Substitutions in a minibinder against ribosome-binding factor A

The target is ribosome-binding factor A from Bacillota.

Target sequence: MKKVRTDRISEEIKRELAQIVPGRIKDPRVTGLVSITAVEVTNDLSYAKVYVTRYGNQTQEEKDSLLKGLEKASGFIRGELGKNIKIRHVPQLLFTLDTSLEYGAKIDSLINKVKEPKDESNNGHSEDN

Starting binder: DLEEIVRFLERVARIEDDREFRRRFEEEFRRLARKFGERFNNPIFFELYAYALELREEYREAQ

Here is the predicted structure of the unmutated complex.
């Protein structure tokens, strides 16, 4: 239900971003063959995580510069999305590089720690040794 | 620091107003990012926000 809706919106945003990002951003930090590899949207549609990659070898500084340029252009990008996608609120865009395996493991560890139940209230322990 | 993150998520998830929830989450996340550094980045923001939404839904349904 909600997953099907957010999946559809994510694919539509990905399709539109693939038109906007490589060709319409004027920021000099956003250059080269930039691709959108995936888009994830929160269930309330407030944020979209946008995975980007750029063809070729790049230093970490160049990668950081790309993200900063995309972040600077996010208002423009959201404006363009609003023209083509029929949604009430265009999500705020959270750009990240497609290096998610390392971050994914760290995030999973943090989330699992947060999801762990606190001490169980069941202490019917009198018969145990 | 993990304990601080847990308390933050539980606190914001109880906020009933959607706009206040988003504003408060952003404010608190930014504070944590200044305290704990660049490891608190866009991927971390997204995942914590998504989890806070799950908690919010659970709290609402428990009401």
């Amino acid at each position: 239900m909600k997953k099907v809706r957010t999946d559809r919106i994510s694919e539509e945003i990905k399709r539109e971003l693939a038109q906007i990002v490589p060709g319409r951003i004027k920021d000099p930090r956003v250059t080269g063959l930039v691709s959108i590899t995936a888009v994830e949207v929160t269930n309330d549609l407030s944020y979209a995580k946008v995975y980007v990659t750029r063809y070729g070898n790049q230093t970490q500084e160049e990668k950081d510069s790309l993200l900063k340029g995309l972040e600077k252009a996010s208002g423009f990008i959201r404006g363009e999305l609003g023209k083509n996608i029929k949604i009430r609120h265009v999500p705020q865009l959270l750009f990240t590089l497609d290096t998610s395996l390392e971050y994914g493991a760290k995030i999973d560890s943090l989330i699992n720690k947060v999801k762990e139940p606190k001490d169980e209230s069941n202490n019917g322990h009198s018969e145990d040794n | 620091d993990l304990e601080e993150i847990v308390r933050f998520l539980e606190r914001v998830a109880r906020i009933e107003d959607d706009r206040e929830f988003r504003r408060r989450f952003e404010e608190e996340f930014r504070r944590l990012a200044r305290k704990f550094g660049e490891r608190f980045n866009n991927p971390i923001f997204f995942e914590l926000y998504a989890y806070a939404l799950e908690l919010r839904e659970e709290y609402r349904e428990a009401q």

Every structure and every change in binding described here is computed, not measured.

Trial 1 makes R39H and Y49I in the starting binder. R39, in a loop, has no stable target contact. Y49, on helix 3, rests against target T42, D44, S46 and Y47 and hydrogen-bonds to D44 and S46. The predicted interface is far worse than the starting one, and the variant cannot be placed reliably. Isoleucine lacks both ring and hydroxyl, a plausible cause, although R39H may contribute.

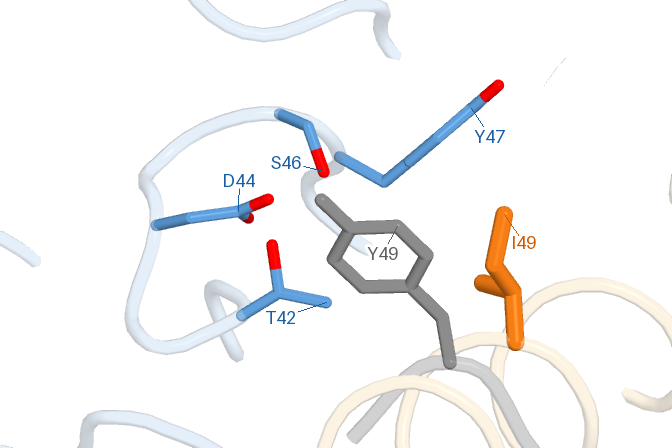
Y49I beside target T42, D44, S46 and Y47, with the old side chain gray, the new one orange and target residues blue. Dashes in these pictures mark polar contacts in a single prediction; the text follows the consensus of the predictions, so the two can differ.

Trial 2 pairs F45I with E54R on helix 3. F45 lies against target Y47 and L94, while E54 only grazes target K115. The model expects binding to fall sharply, and no dependable pose emerges. A shorter, branched isoleucine may fail to cover the surface that the ring spans.

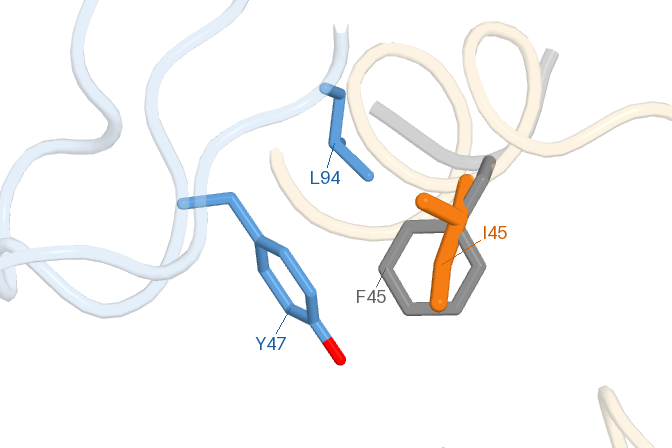
F45I with target Y47 and L94.

Trial 3 combines R22N and F46Y. R22, on helix 2, brushes target D44 and S46. F46, on helix 3, nestles among target E40, V41, T42, A48, K49 and L94. In short, binding is predicted to be worse. N22 stays marginal, and Y46 keeps the packing while adding hydrogen bonds to the backbone of target V41 and T42. These may not repay the cost of taking a hydroxyl out of water.

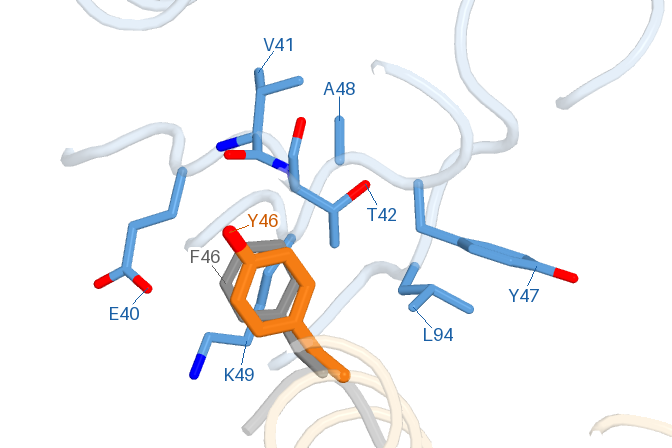
F46Y among target E40, V41, T42, Y47, A48, K49 and L94.

Trial 4 makes L9K and Y49R. L9, on helix 1, touches target V114, and Y49 holds the target loop around D44. Next to the running best, still the starting design, this variant is predicted to bind far worse. Its placement is too uncertain to read contacts from. Both substitutions put charge where a neutral side chain was packed, so either could be responsible.

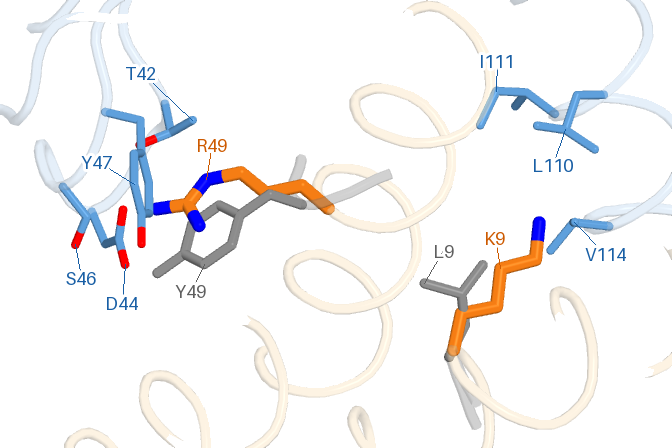
Y49R and L9K laid onto the earlier design's pose, near target T42, D44, S46, Y47 and V114.

Trial 5 makes V6H and Y49W. V6, on helix 1, also touches target V114, and Y49 bonds to target D44 and S46. With both substitutions built in, the target is expected to find the binder a much looser partner. No reliable pose results. Tryptophan is aromatic but bulkier and lacks the hydroxyl, and histidine may suit a nonpolar contact poorly.

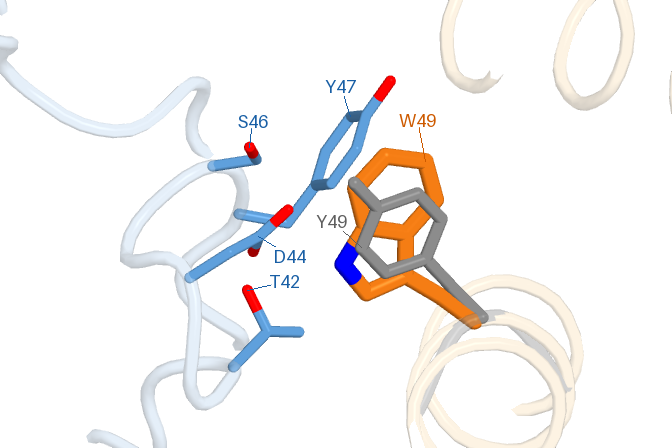
Y49W laid onto the earlier design's pose, with target T42, D44, S46 and Y47.

Trial 6 combines N42D with F46Y. N42, early in helix 3, touches target L94 and hydrogen-bonds to the backbone of target F95, while F46 sits on the target's strands. The pair makes for a worse binder in the model. The pose shifts: D42 loses the backbone bond and lies near target E71, and Y46 bonds to the backbone of target E40, V41 and T42. Binder E57 gains a salt bridge to target K2, but binder E26 stops packing against target Y47. Repulsion from E71 may hurt, and F46Y is now common to two losses.

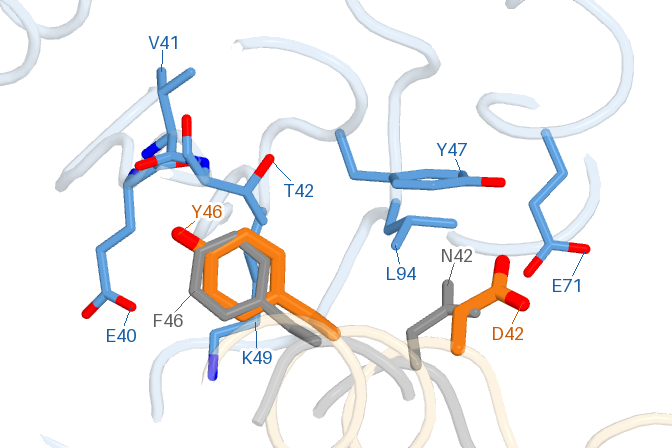
F46Y and N42D with target E40, V41, T42, K49, E71 and L94.

Trial 7 makes N41K and N42F. Loop residue N41 skims target Y103, and N42 bonds to the backbone of target F95. The computed interface is far worse than that of the running best, with no trustworthy pose. A phenylalanine side chain cannot form that bond and may crowd the strand, though the lysine could share the blame.

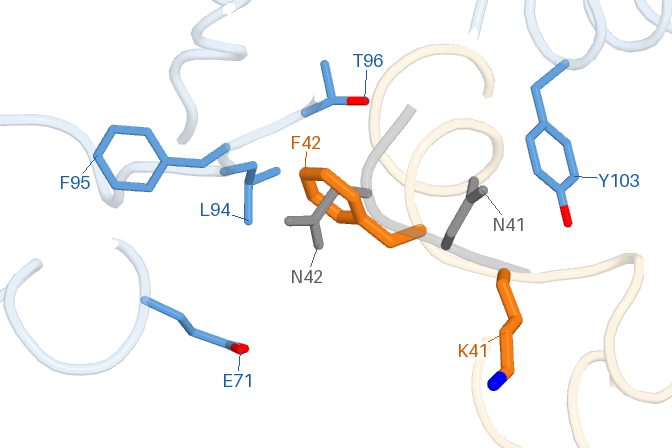
N42F and N41K with target E71, L94, F95, T96 and Y103.

Trial 8 makes L2D and E10R on helix 1. L2 leans on target K113, and E10 has no lasting contact. The model expects binding to rise. D2 forms a salt bridge with target K113 and touches L110, while R10 lies against target V114 and hydrogen-bonds to its backbone. The pose shifts, bringing binder V6, I44 and Y51 against target K113, Y103 and I111, respectively. Both new residues plausibly complement the end of this lysine-rich target helix, and both are carried forward.

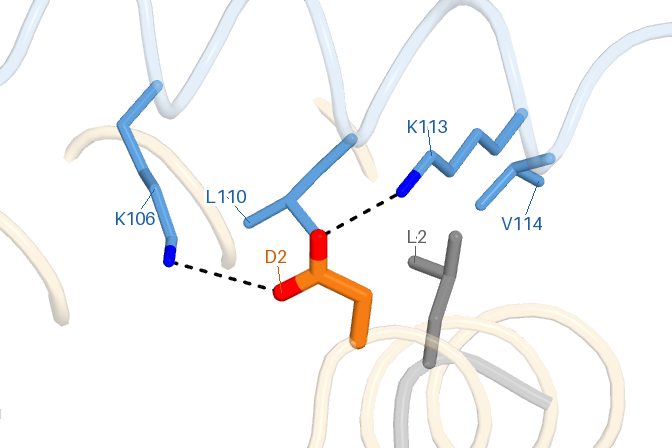
L2D with target K106, L110, K113 and V114.

Trial 9 makes Y49L and E58D on helix 3. Y49 still covers the target loop and bonds to its D44, whereas E58 has no steady partner. The prediction, in brief, is much worse binding, without a credible pose. Isoleucine, arginine, tryptophan and leucine have each fared badly here. None was tested alone, but together they suggest a need for tyrosine's shape and hydroxyl.

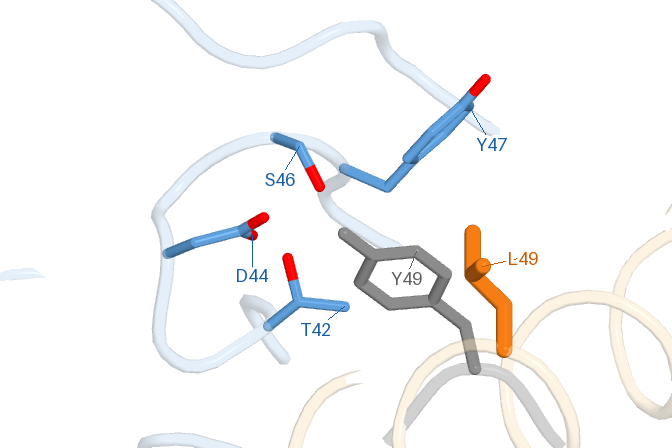
Y49L with target T42, D44, S46 and Y47.

Trial 10 makes E27R and A50Q. E27, on helix 2, makes no regular contact, and A50, on helix 3, just reaches target T42. Compared with the running best, the variant is predicted to bind better. Q50 packs against target T42 and hydrogen-bonds to both the backbone and side chain of target N43. Binder L53 also meets N43, while binder F46 loses touch with target Y47. R27 finds no partner, so glutamine's reach is the likelier explanation, though it is not isolated. Both substitutions join the running best.

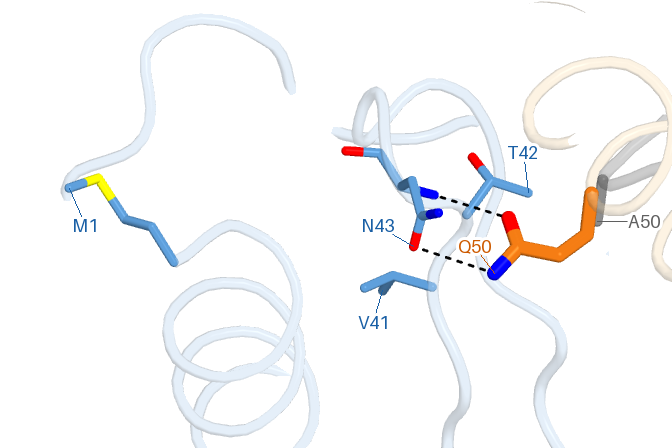
A50Q with target M1, V41, T42 and N43.

Trial 11 makes Q50S and Y51I. Q50 bonds to target N43, and its neighbor Y51 lies against target I111 and V114. The target is expected to find this an essentially unchanged partner, so the running best stays. S50 loses the bonds, I51 keeps the packing, and binder E54 and E58 gain salt bridges to target K115. Either these offset the loss, or the N43 bonds matter less than they appear to.

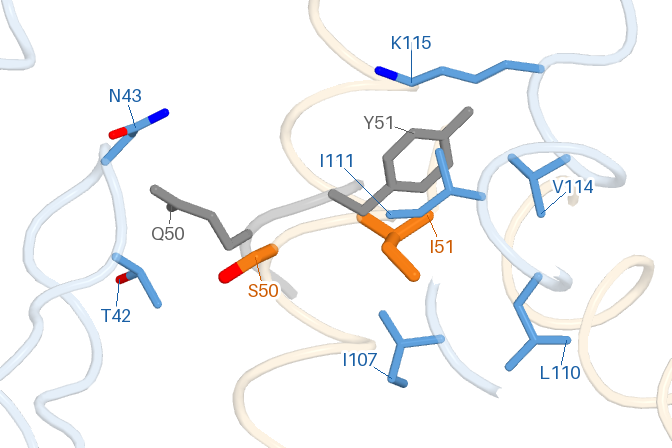
Y51I and Q50S with target T42, N43, I111, V114 and K115.

Trial 12 makes R10S and L53I. R10 bonds to the backbone of target K113 and V114, and L53, on helix 3, touches target N43 and D44. This makes for a worse predicted binder. I53 retains both contacts, but S10 scarcely reaches V114. Serine is probably too short to replace arginine's backbone bonds.

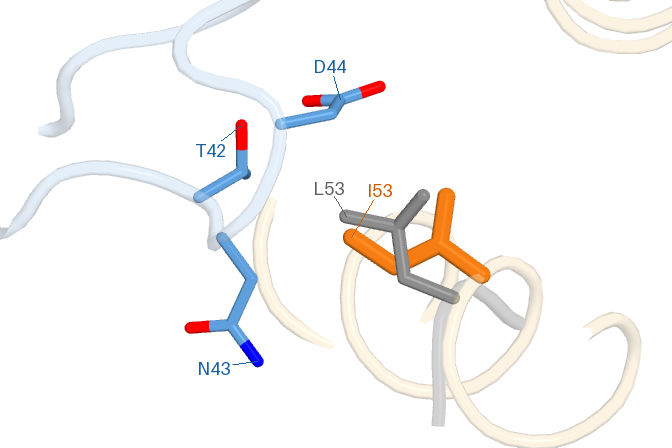
L53I with target T42, N43 and D44.

Trial 13 makes E26N and E57S. E26, on helix 2, packs against target Y47 and hydrogen-bonds to it, and E57, on helix 3, has no settled contact. The modelled interface about equals that of the running best, and neither substitution is kept. N26 retains the hydrogen bond without the packing, S57 stays free, and binder F46 regains target Y47. The bond seems not to require a charge.

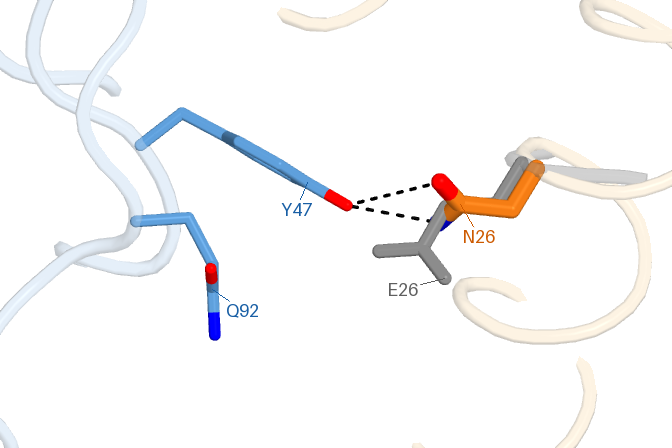
E26N with target Y47 and Q92.

Trial 14 makes I5L and F46V. I5, on helix 1, touches target L110, and F46 fills its site on the target's strands. The model expects binding to drop steeply. L5 still meets L110, but V46 keeps only target K49 and L94, losing E40, V41, T42 and A48. The space left by the ring is the probable cause.

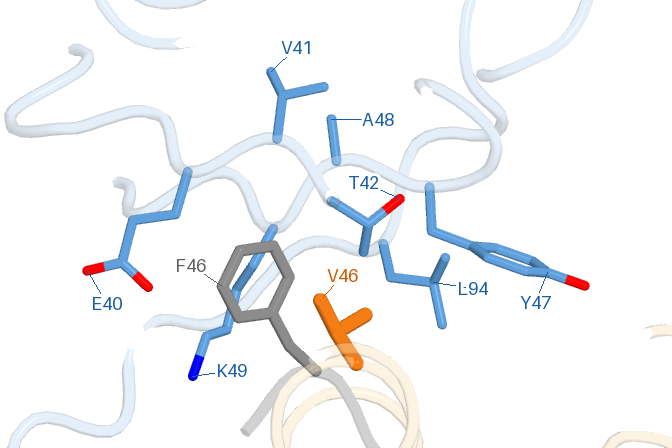
F46V among target E40, V41, T42, Y47, A48, K49 and L94.

Trial 15 makes I44M and E47D on helix 3. I44 touches target Y103 and I107. E47 forms a salt bridge with target K49, touches I107 and lies near the like-charged E40. In short, better binding is predicted. D47 keeps those neighbors and adds a hydrogen bond to target Y103. M44 gives up its packing, but its backbone and that of binder P43 bond to Y103. Binder P43 and F46 gain packing against target T99 and Y47, respectively, while binder D2 loses its packing against target K113. The pair may let Y103 settle into a polar network, and both are carried forward.

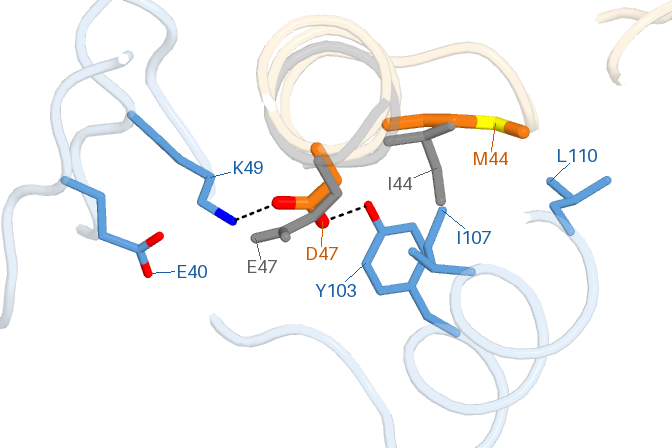
E47D and I44M with target E40, K49, Y103, I107 and L110.

Trial 16 makes R39E and Y51R. R39 now sits near the like-charged target K106, and Y51 covers target I111, V114 and K115. Beside the running best, this variant binds worse in the model. E39 and R51 form salt bridges with target K106 and D108, respectively, but R51 packs only against I111. The backbone bonds from binder P43 and M44 to target Y103 vanish, as does the P43 contact with target T99. The new charge pairs apparently cannot make up for this.

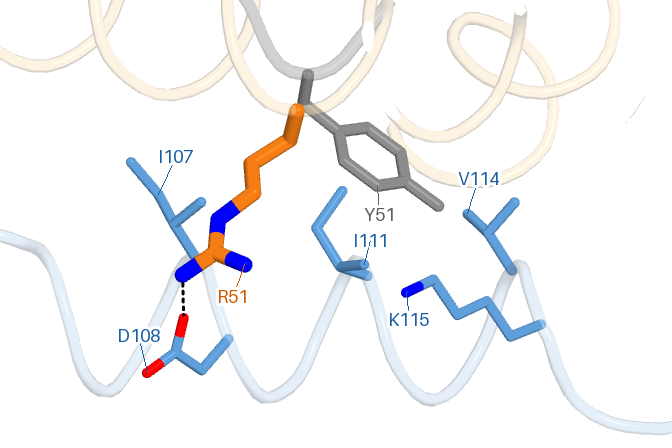
Y51R with target I107, D108, I111, V114 and K115.

Trial 17 makes D2Y and Q50L. D2 pairs with target K106 and K113 and touches L110, and Q50 bonds to target N43. The target is predicted to find this a far looser partner. Y2 holds no steady contact, and L50 instead meets target K2, K3 and V4, a stretch that binder F46 and E57 also pick up. Binder R10 loses its bond to target K113 and its packing against V114. Losing polar anchors on both helices may unsettle the interface.

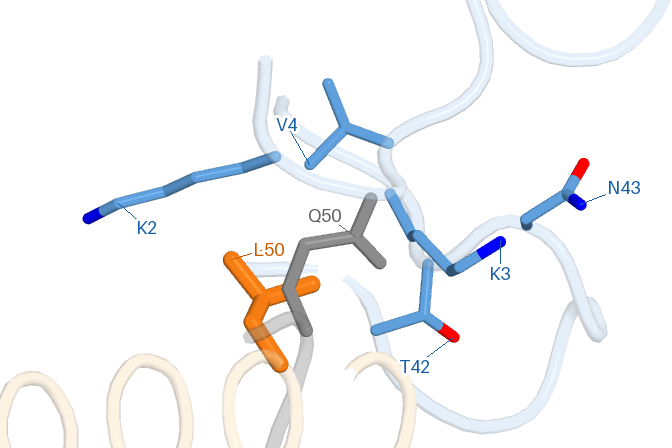
Q50L with target K2, K3, V4, T42 and N43.

Trial 18 makes E20R and R39E. E20, on helix 2, has no persistent contact, and R39 lies near target K106. The result is a binder predicted to be about unchanged, and the running best stays. Neither new residue engages the target steadily. Relieving the repulsion seems to gain little, and R39E looks harmless, which points to Y51R as the likelier problem in trial 16.

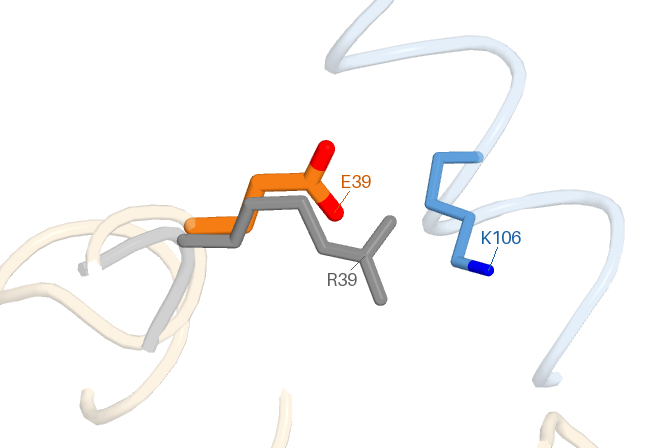
R39E with target K106.

Trial 19 makes L9F and Q50M. L9 touches target V114, and Q50 engages target T42 and N43. The predicted interface is far worse than that of the running best. F9 still meets V114, and M50 touches T42 and N43 without hydrogen bonds. Binder M44 gains packing against target Y103 and I107, but binder R10 and P43 lose theirs against target V114 and T99, respectively. Since the serine variant lost the N43 bonds without harm, bulk at position 9 or a large nonpolar residue at 50 may be the trouble.

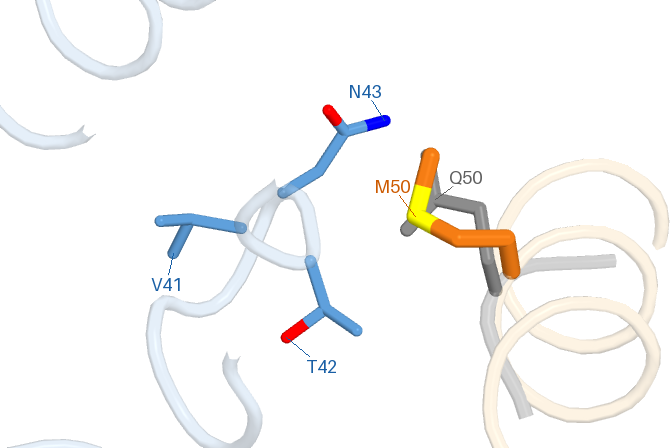
Q50M with target V41, T42 and N43.

The best design overall comes from trial 15 and carries L2D, E10R, E27R, I44M, E47D and A50Q. It is predicted to bind far better than the start, and its interface is modelled with confidence.

Final binder: DDEEIVRFLRRVARIEDDREFRRRFEREFRRLARKFGERFNNPMFFDLYQYALELREEYREAQ

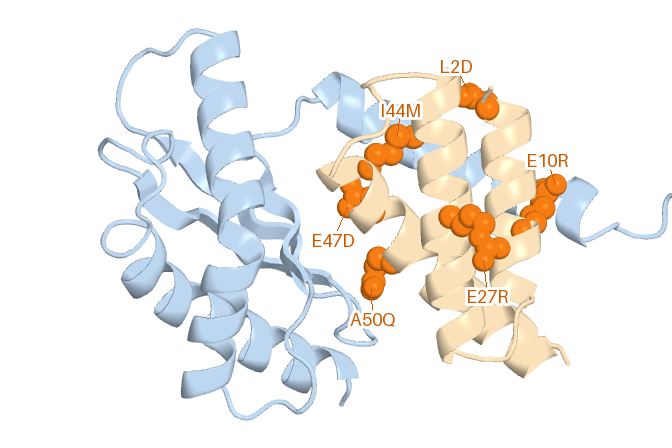
The final complex, with the target pale blue, the binder pale orange and side chains that differ from the start as orange spheres.

The predictions favor an aromatic core on binder helix 3, with F45 against target Y47 and L94, F46 on the target's strands, and Y49 on the target's D44 loop. Around it they favor polar partners: N42 for the backbone of target F95, and D47, together with M44, for target K49 and Y103. Position 50 suits glutamine facing target N43, with serine tolerated alongside Y51I. Position 51 suits tyrosine or isoleucine against target I111 and V114. On helix 1, they favor an acid at 2 for target K106 and K113, aliphatic residues at 5, 6 and 9, and a long hydrogen-bond donor at 10 for the backbone of target K113 and V114.

They disfavor replacing Y49, shrinking F45 or F46, adding a hydroxyl at 46, an acid or a ring at 42, large nonpolar residues at 50, and trading packing at 51 for a salt bridge. Binder positions 20, 26, 39 and 57 appear tolerant of the changes tried. Because all substitutions came in pairs, each single-position preference remains an inference.